Biochemist: The target is a cystatin domain-containing protein from Brassicaceae, and the design is an 80-residue helical minibinder.

Target sequence: MKKKKDIVESINDPDWDKDSFDGLEYHPSDDDSEYIDEDLEKRTRFYHRTVIETKGFFEPSDDLPLCLWAGISVVWDLEQEVHEGVTCRQFLADMASLCLEKYNKRKGLNVKFEHILRANFYPGGFTKYYITFAARESDSFDAPLVEYQAKAGRSAGKTYPILCRPSPTPK

Starting binder: GKESEEAREKILDAVQELIEASRSGVDEEDIALKYNDILKIVKHAPGNKDLAEEISEILSKTDLPEYVRKMIKEIAKELE

Where does the binder sit?

Structural biologist: Its second helix lies against a hydrophobic patch formed by the target's Val82, Phe121 and Tyr129, with Arg154 to one side. Its first helix meets the target loop carrying Leu68 and Trp69. All structures and changes in binding here are computed, not measured.

Biochemist: Does the Leu33Ile, Lys34Glu mutant show enhanced affinity over the parent sequence, meaning the best design so far?

Structural biologist: No, predicted affinity is diminished. In the parent's second helix, Leu33 rests on the hydrophobic patch, while Lys34 lies against the target's Trp69 and hydrogen-bonds to its Leu68 backbone. The mutant cannot be placed reliably. Either the altered branching or the reversed charge could be responsible.

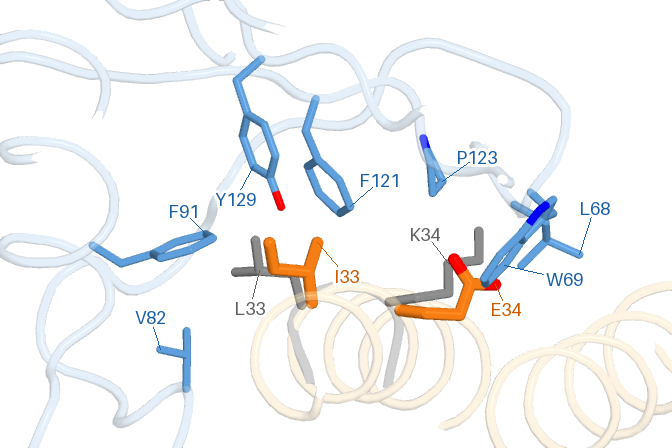
Leu33Ile and Lys34Glu overlaid on the parent's pose near the target's Trp69, Val82 and Phe121, with old side chains gray, new ones orange and target residues blue. Only one of the repeated predictions is pictured each time, with dashes for its possible hydrogen bonds; the text goes by what most predictions agree on, which may be fewer bonds.

Biochemist: Is the interaction likely to be reinforced by Lys2Glu, Glu28Trp and Asp37Glu together?

Structural biologist: No, it is predicted to be undermined. The binder's Lys2 and Glu28 only graze the target, while its Asp37 hydrogen-bonds to the target's Ser73. The mutant's position is uncertain, and no single edit can be blamed.

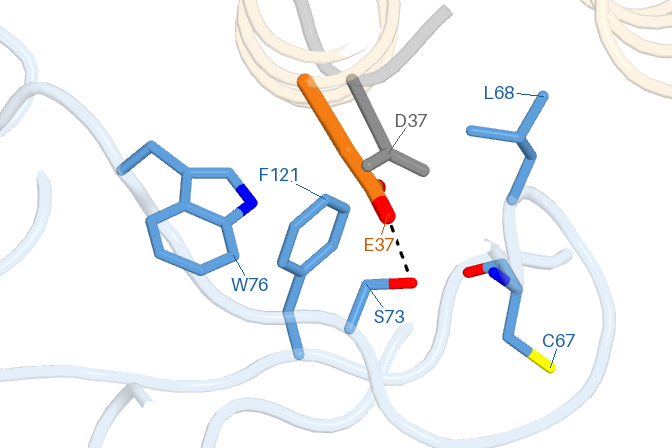
Asp37Glu near the target's Ser73 and Trp76.

Biochemist: Does Lys40Arg gain or lose affinity?

Structural biologist: It gains predicted affinity and is carried forward. Both side chains lie against the target's Trp76 from the second helix, so no new partner explains it. Arginine's flat, charged tip may stack better on the aromatic ring.

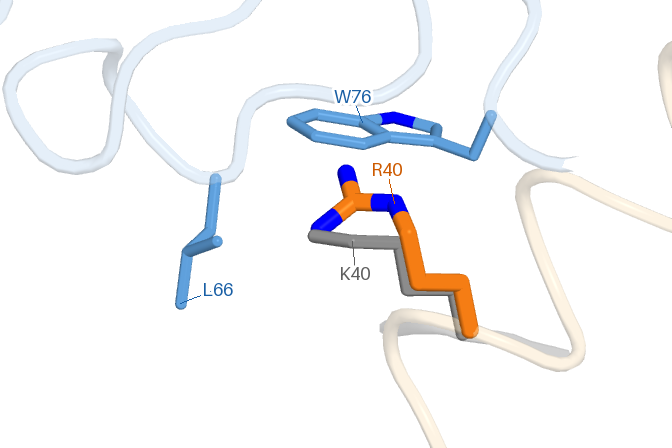
Lys40Arg beside the target's Leu66 and Trp76.

Biochemist: I'm tempted to drop Leu33Gln. Would I miss a better binder?

Structural biologist: No, predicted binding declines. Leu33 nestles among the target's Val82, Cys88, Phe91, Phe121 and Tyr129, whereas the glutamine mutant has no dependable placement. Burying a polar amide in that greasy pocket is probably costly.

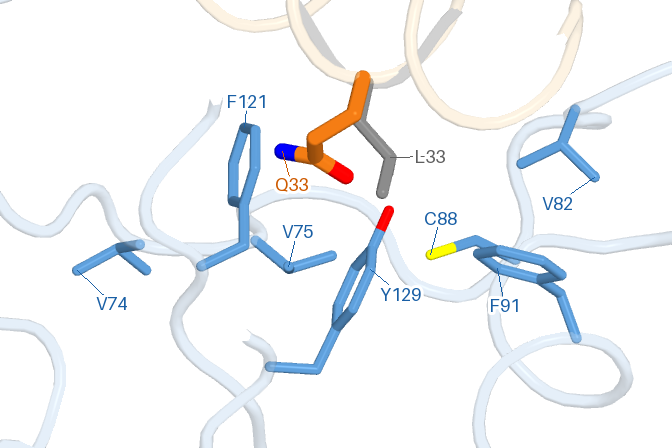
Leu33Gln overlaid on the parent's pose among the target's Val82, Phe91, Phe121 and Tyr129.

Biochemist: Suppose I say Lys10Val would impair recognition. True?

Structural biologist: Not true; predicted recognition improves, and the edit is kept. On the first helix, Lys10 only brushes the target's Trp69, while valine settles against its Leu66 and Cys67. A compact nonpolar group seems to suit that loop. The binder's Leu18 and Val26 also pick up contacts, with the target's Trp69 and Gly124 respectively.

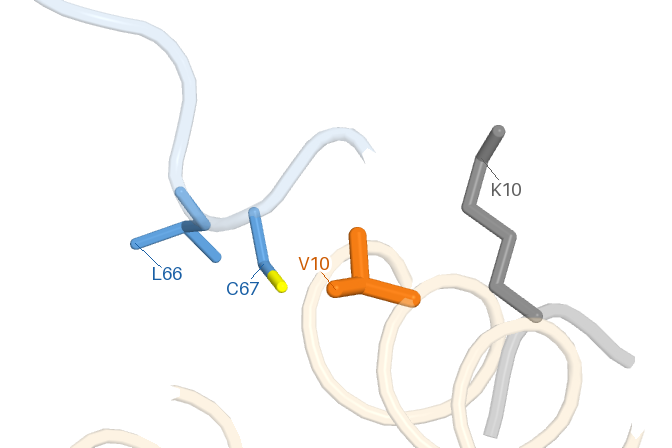
Lys10Val beside the target's Leu66 and Cys67.

Biochemist: Does Lys34Tyr with Arg40Lys enhance affinity?

Structural biologist: No, predicted affinity is greatly diminished, and no convincing complex emerges. Lys34 hydrogen-bonds to the target's Ser73 and Leu68 backbone, which a rigid tyrosine may be unable to mimic. The mutant also gives up the favorable arginine, so both edits could contribute.

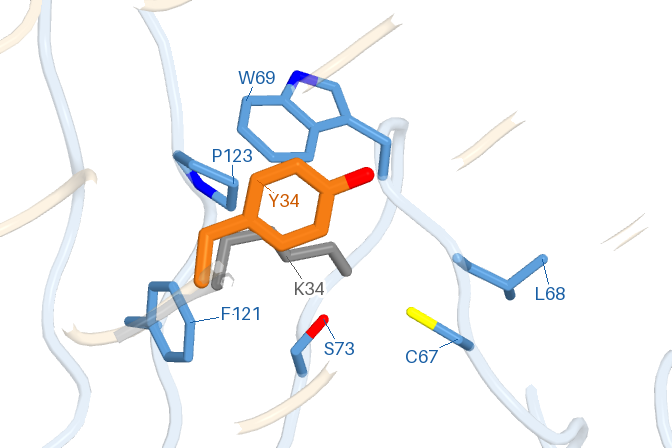
Lys34Tyr overlaid on the parent's pose near the target's Leu68, Trp69 and Ser73.

Biochemist: Is Asp37Pro likely to reinforce the interaction?

Structural biologist: No, it is predicted to undermine it severely. In this parent, the binder's Asp37 touches and hydrogen-bonds to the target's Trp76; the mutant's docking is uncertain. Proline cannot make that bond and lacks a backbone NH, so it may distort the second helix unfavorably in this sequence.

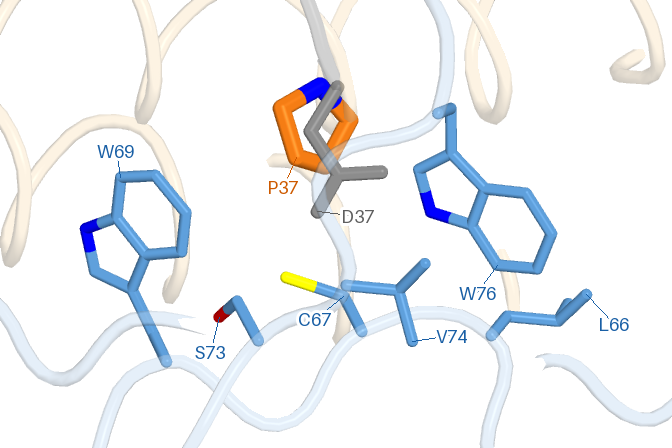
Asp37Pro near the target's Trp69, Ser73 and Trp76.

Biochemist: Explain whether Glu29Ile gains or loses affinity.

Structural biologist: It loses predicted affinity. Early in the second helix, isoleucine preserves glutamate's packing against the target's Val82, His83 and Phe91, but forfeits the hydrogen bond to His83 and the salt bridge to Arg154. This rim of the pocket apparently rewards a polar tip.

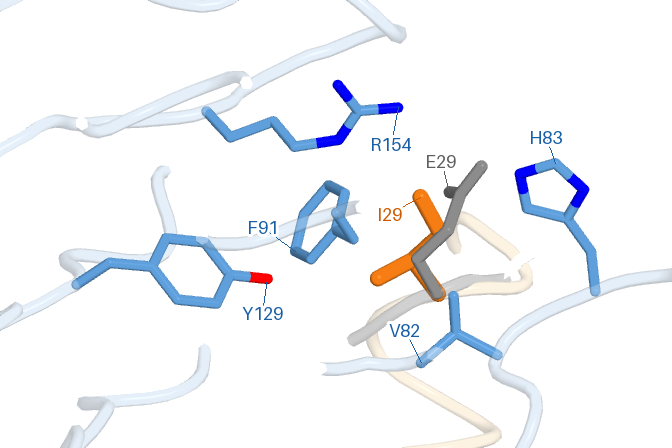
Glu29Ile near the target's His83, Phe91 and Arg154.

Biochemist: Would dropping Ile38Ala mean missing a better binder?

Structural biologist: No, modelled binding declines. Neither side chain consistently touches the target, though the binder's Leu18 loses contact with the target's Trp69. The effect may be indirect, with isoleucine helping to support the binder's helices.

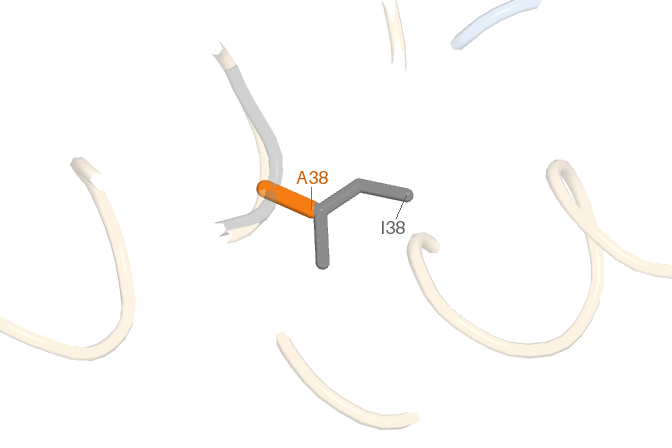
Ile38Ala, with no target residue close enough to draw.

Biochemist: Lys34Phe would impair recognition. True?

Structural biologist: True, according to the prediction. Phenylalanine still touches the target's Trp69, but loses lysine's contact with Phe121 and its hydrogen bonds to Ser73 and the Leu68 backbone. An aromatic ring seems a poor exchange for those interactions.

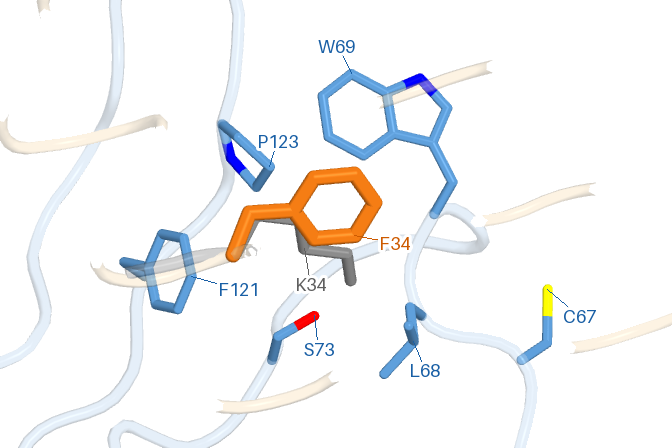
Lys34Phe near the target's Leu68, Trp69, Ser73 and Phe121.

Biochemist: Does the Arg8Ala, Leu33Phe mutant show enhanced affinity?

Structural biologist: Yes, predicted affinity is greatly enhanced, and both edits enter the parent sequence. Binder position 8 has no lasting target contact either way. Phe33 keeps leucine's partners, the target's Val75, Val82, Cys88, Phe121 and Tyr129, and here also reaches Phe91 and Leu92. Fuller pocket filling is plausible, though this mutant cannot separate the edits.

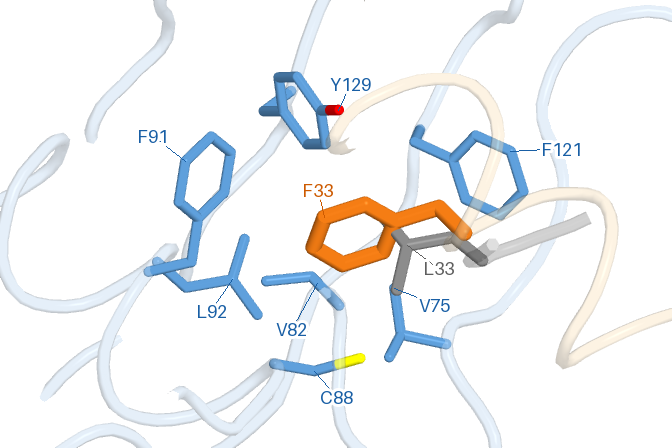
Leu33Phe among the target's Val82, Phe91, Leu92, Phe121 and Tyr129.

Biochemist: Is the interaction likely to be reinforced by Phe33Leu?

Structural biologist: No, it is predicted to be badly undermined, so the parent stands. Leucine falls short of the target's Phe91 and Leu92, and hydrogen bonds regained by the binder's Glu29, Asp30 and Lys34 do not compensate. Because Ala8 stays, this isolates the phenylalanine as a major contributor.

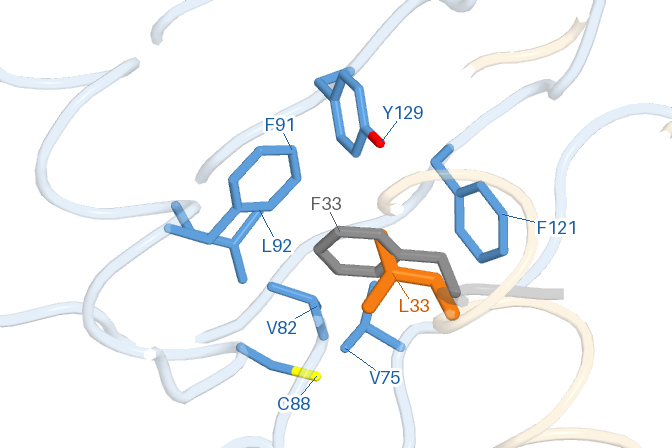
Phe33Leu among the target's Val82, Phe91, Leu92, Phe121 and Tyr129.

Biochemist: Does Asp13Glu gain or lose affinity?

Structural biologist: Neither; predicted affinity is about conserved, and the edit is not kept. Aspartate on the first helix has no consistent partner, and the longer glutamate merely skims the target's Trp69, with the charge unchanged.

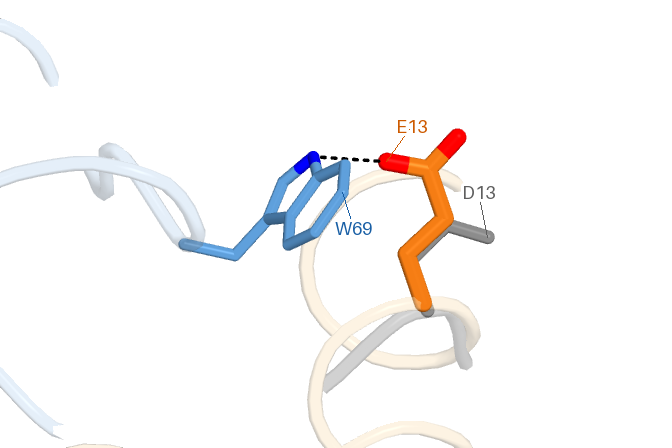
Asp13Glu near the target's Trp69.

Biochemist: If I leave out Lys34Thr, do I miss a better binder?

Structural biologist: No, predicted binding declines sharply, and the mutant has no reliable placement. Lys34 only lightly touches the target's Leu68, Trp69 and Phe121 in this parent, so the contacts don't explain so large a loss.

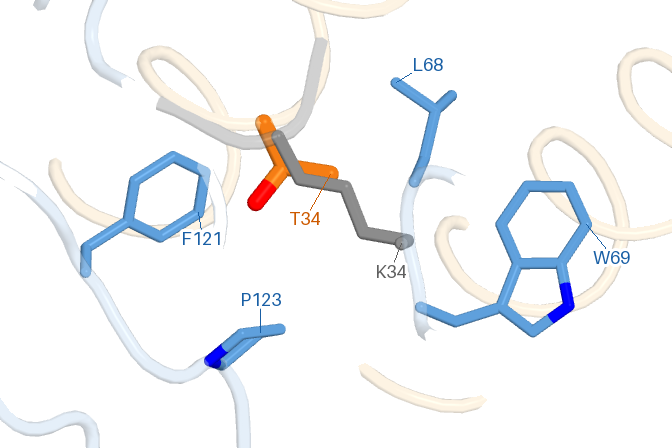
Lys34Thr overlaid on the parent's pose near the target's Leu68, Trp69 and Phe121.

Biochemist: Combining Ala14Gly, Lys34Thr and Asp37Pro would impair recognition. True?

Structural biologist: Not true; predicted recognition improves, and all three are carried forward. Gly14 touches the target's Trp69 less than alanine does, while Thr34 now rests against it. Pro37 replaces aspartate's glancing contacts with packing against the target's Cys67, Trp69 and Phe121. The binder's Val10 gains a backbone hydrogen bond to that tryptophan, and its Glu6 a salt bridge to the target's Arg43.

Threonine and proline each fare much worse alone, proline in an earlier parent. Perhaps the smaller side chains together let the tryptophan loop settle differently, but no single edit can take the credit.

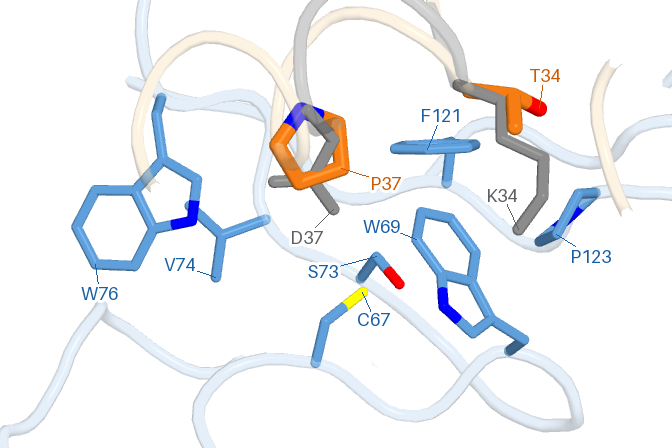
Asp37Pro and Lys34Thr near the target's Cys67, Trp69 and Phe121.

Biochemist: Does Leu18Met enhance affinity?

Structural biologist: No, predicted affinity is comparable, and the parent stands. Neither hydrophobic side chain holds a target contact from this first-helix position. The salt bridge between the binder's Glu6 and the target's Arg43 disappears without evident cost.

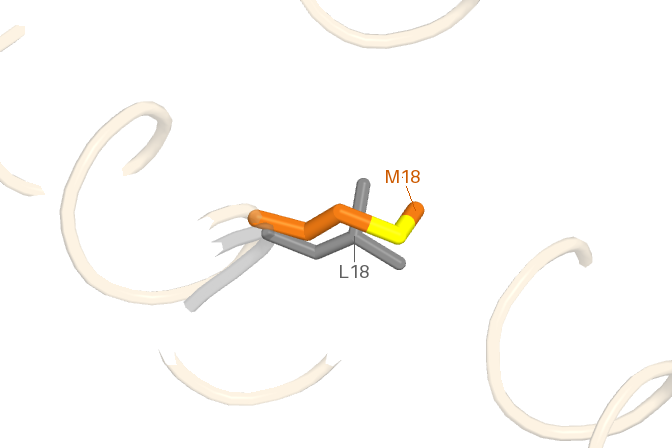
Leu18Met, with no target residue close enough to draw.

Biochemist: Which design is best overall?

Structural biologist: The one carrying Arg8Ala, Lys10Val, Ala14Gly, Leu33Phe, Lys34Thr, Asp37Pro and Lys40Arg. It is predicted to bind far better than the start, with a confidently modelled interface.

Final binder: GKESEEAAEVILDGVQELIEASRSGVDEEDIAFTYNPILRIVKHAPGNKDLAEEISEILSKTDLPEYVRKMIKEIAKELE

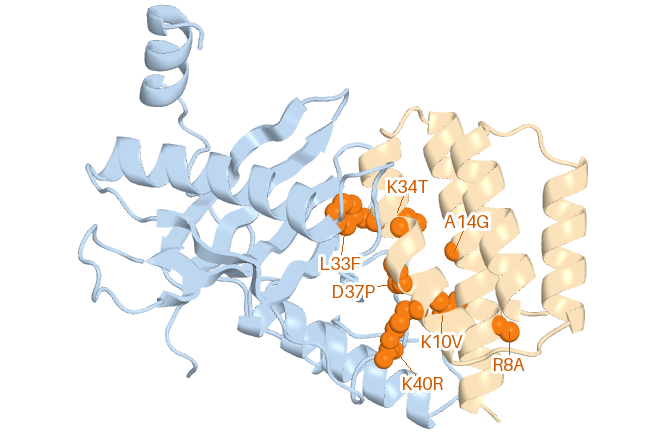
The final complex, with the target pale blue, the binder pale orange and side chains that differ from the start as orange spheres.

Biochemist: So what does this target want from a binder?

Structural biologist: The predictions favor phenylalanine at binder position 33, filling the pocket lined by the target's Val82, Phe91, Leu92, Phe121 and Tyr129. Leucine is less effective there, and glutamine worse than leucine.

Around that anchor, they favor valine over lysine at binder position 10, against the target's Trp69 loop, and arginine over lysine at 40, against its Trp76. Glutamate beats isoleucine at 29, although it retains only packing contacts in the final model. The binder's Asp27 and Asp30, never varied, supply salt bridges to the target's Arg154.

Near the target's Trp69, the predictions favor the binder's Gly14, Thr34 and Pro37 as a set. They argue against introducing that threonine or proline alone, putting an aromatic ring at 34, or trimming Ile38 to alanine.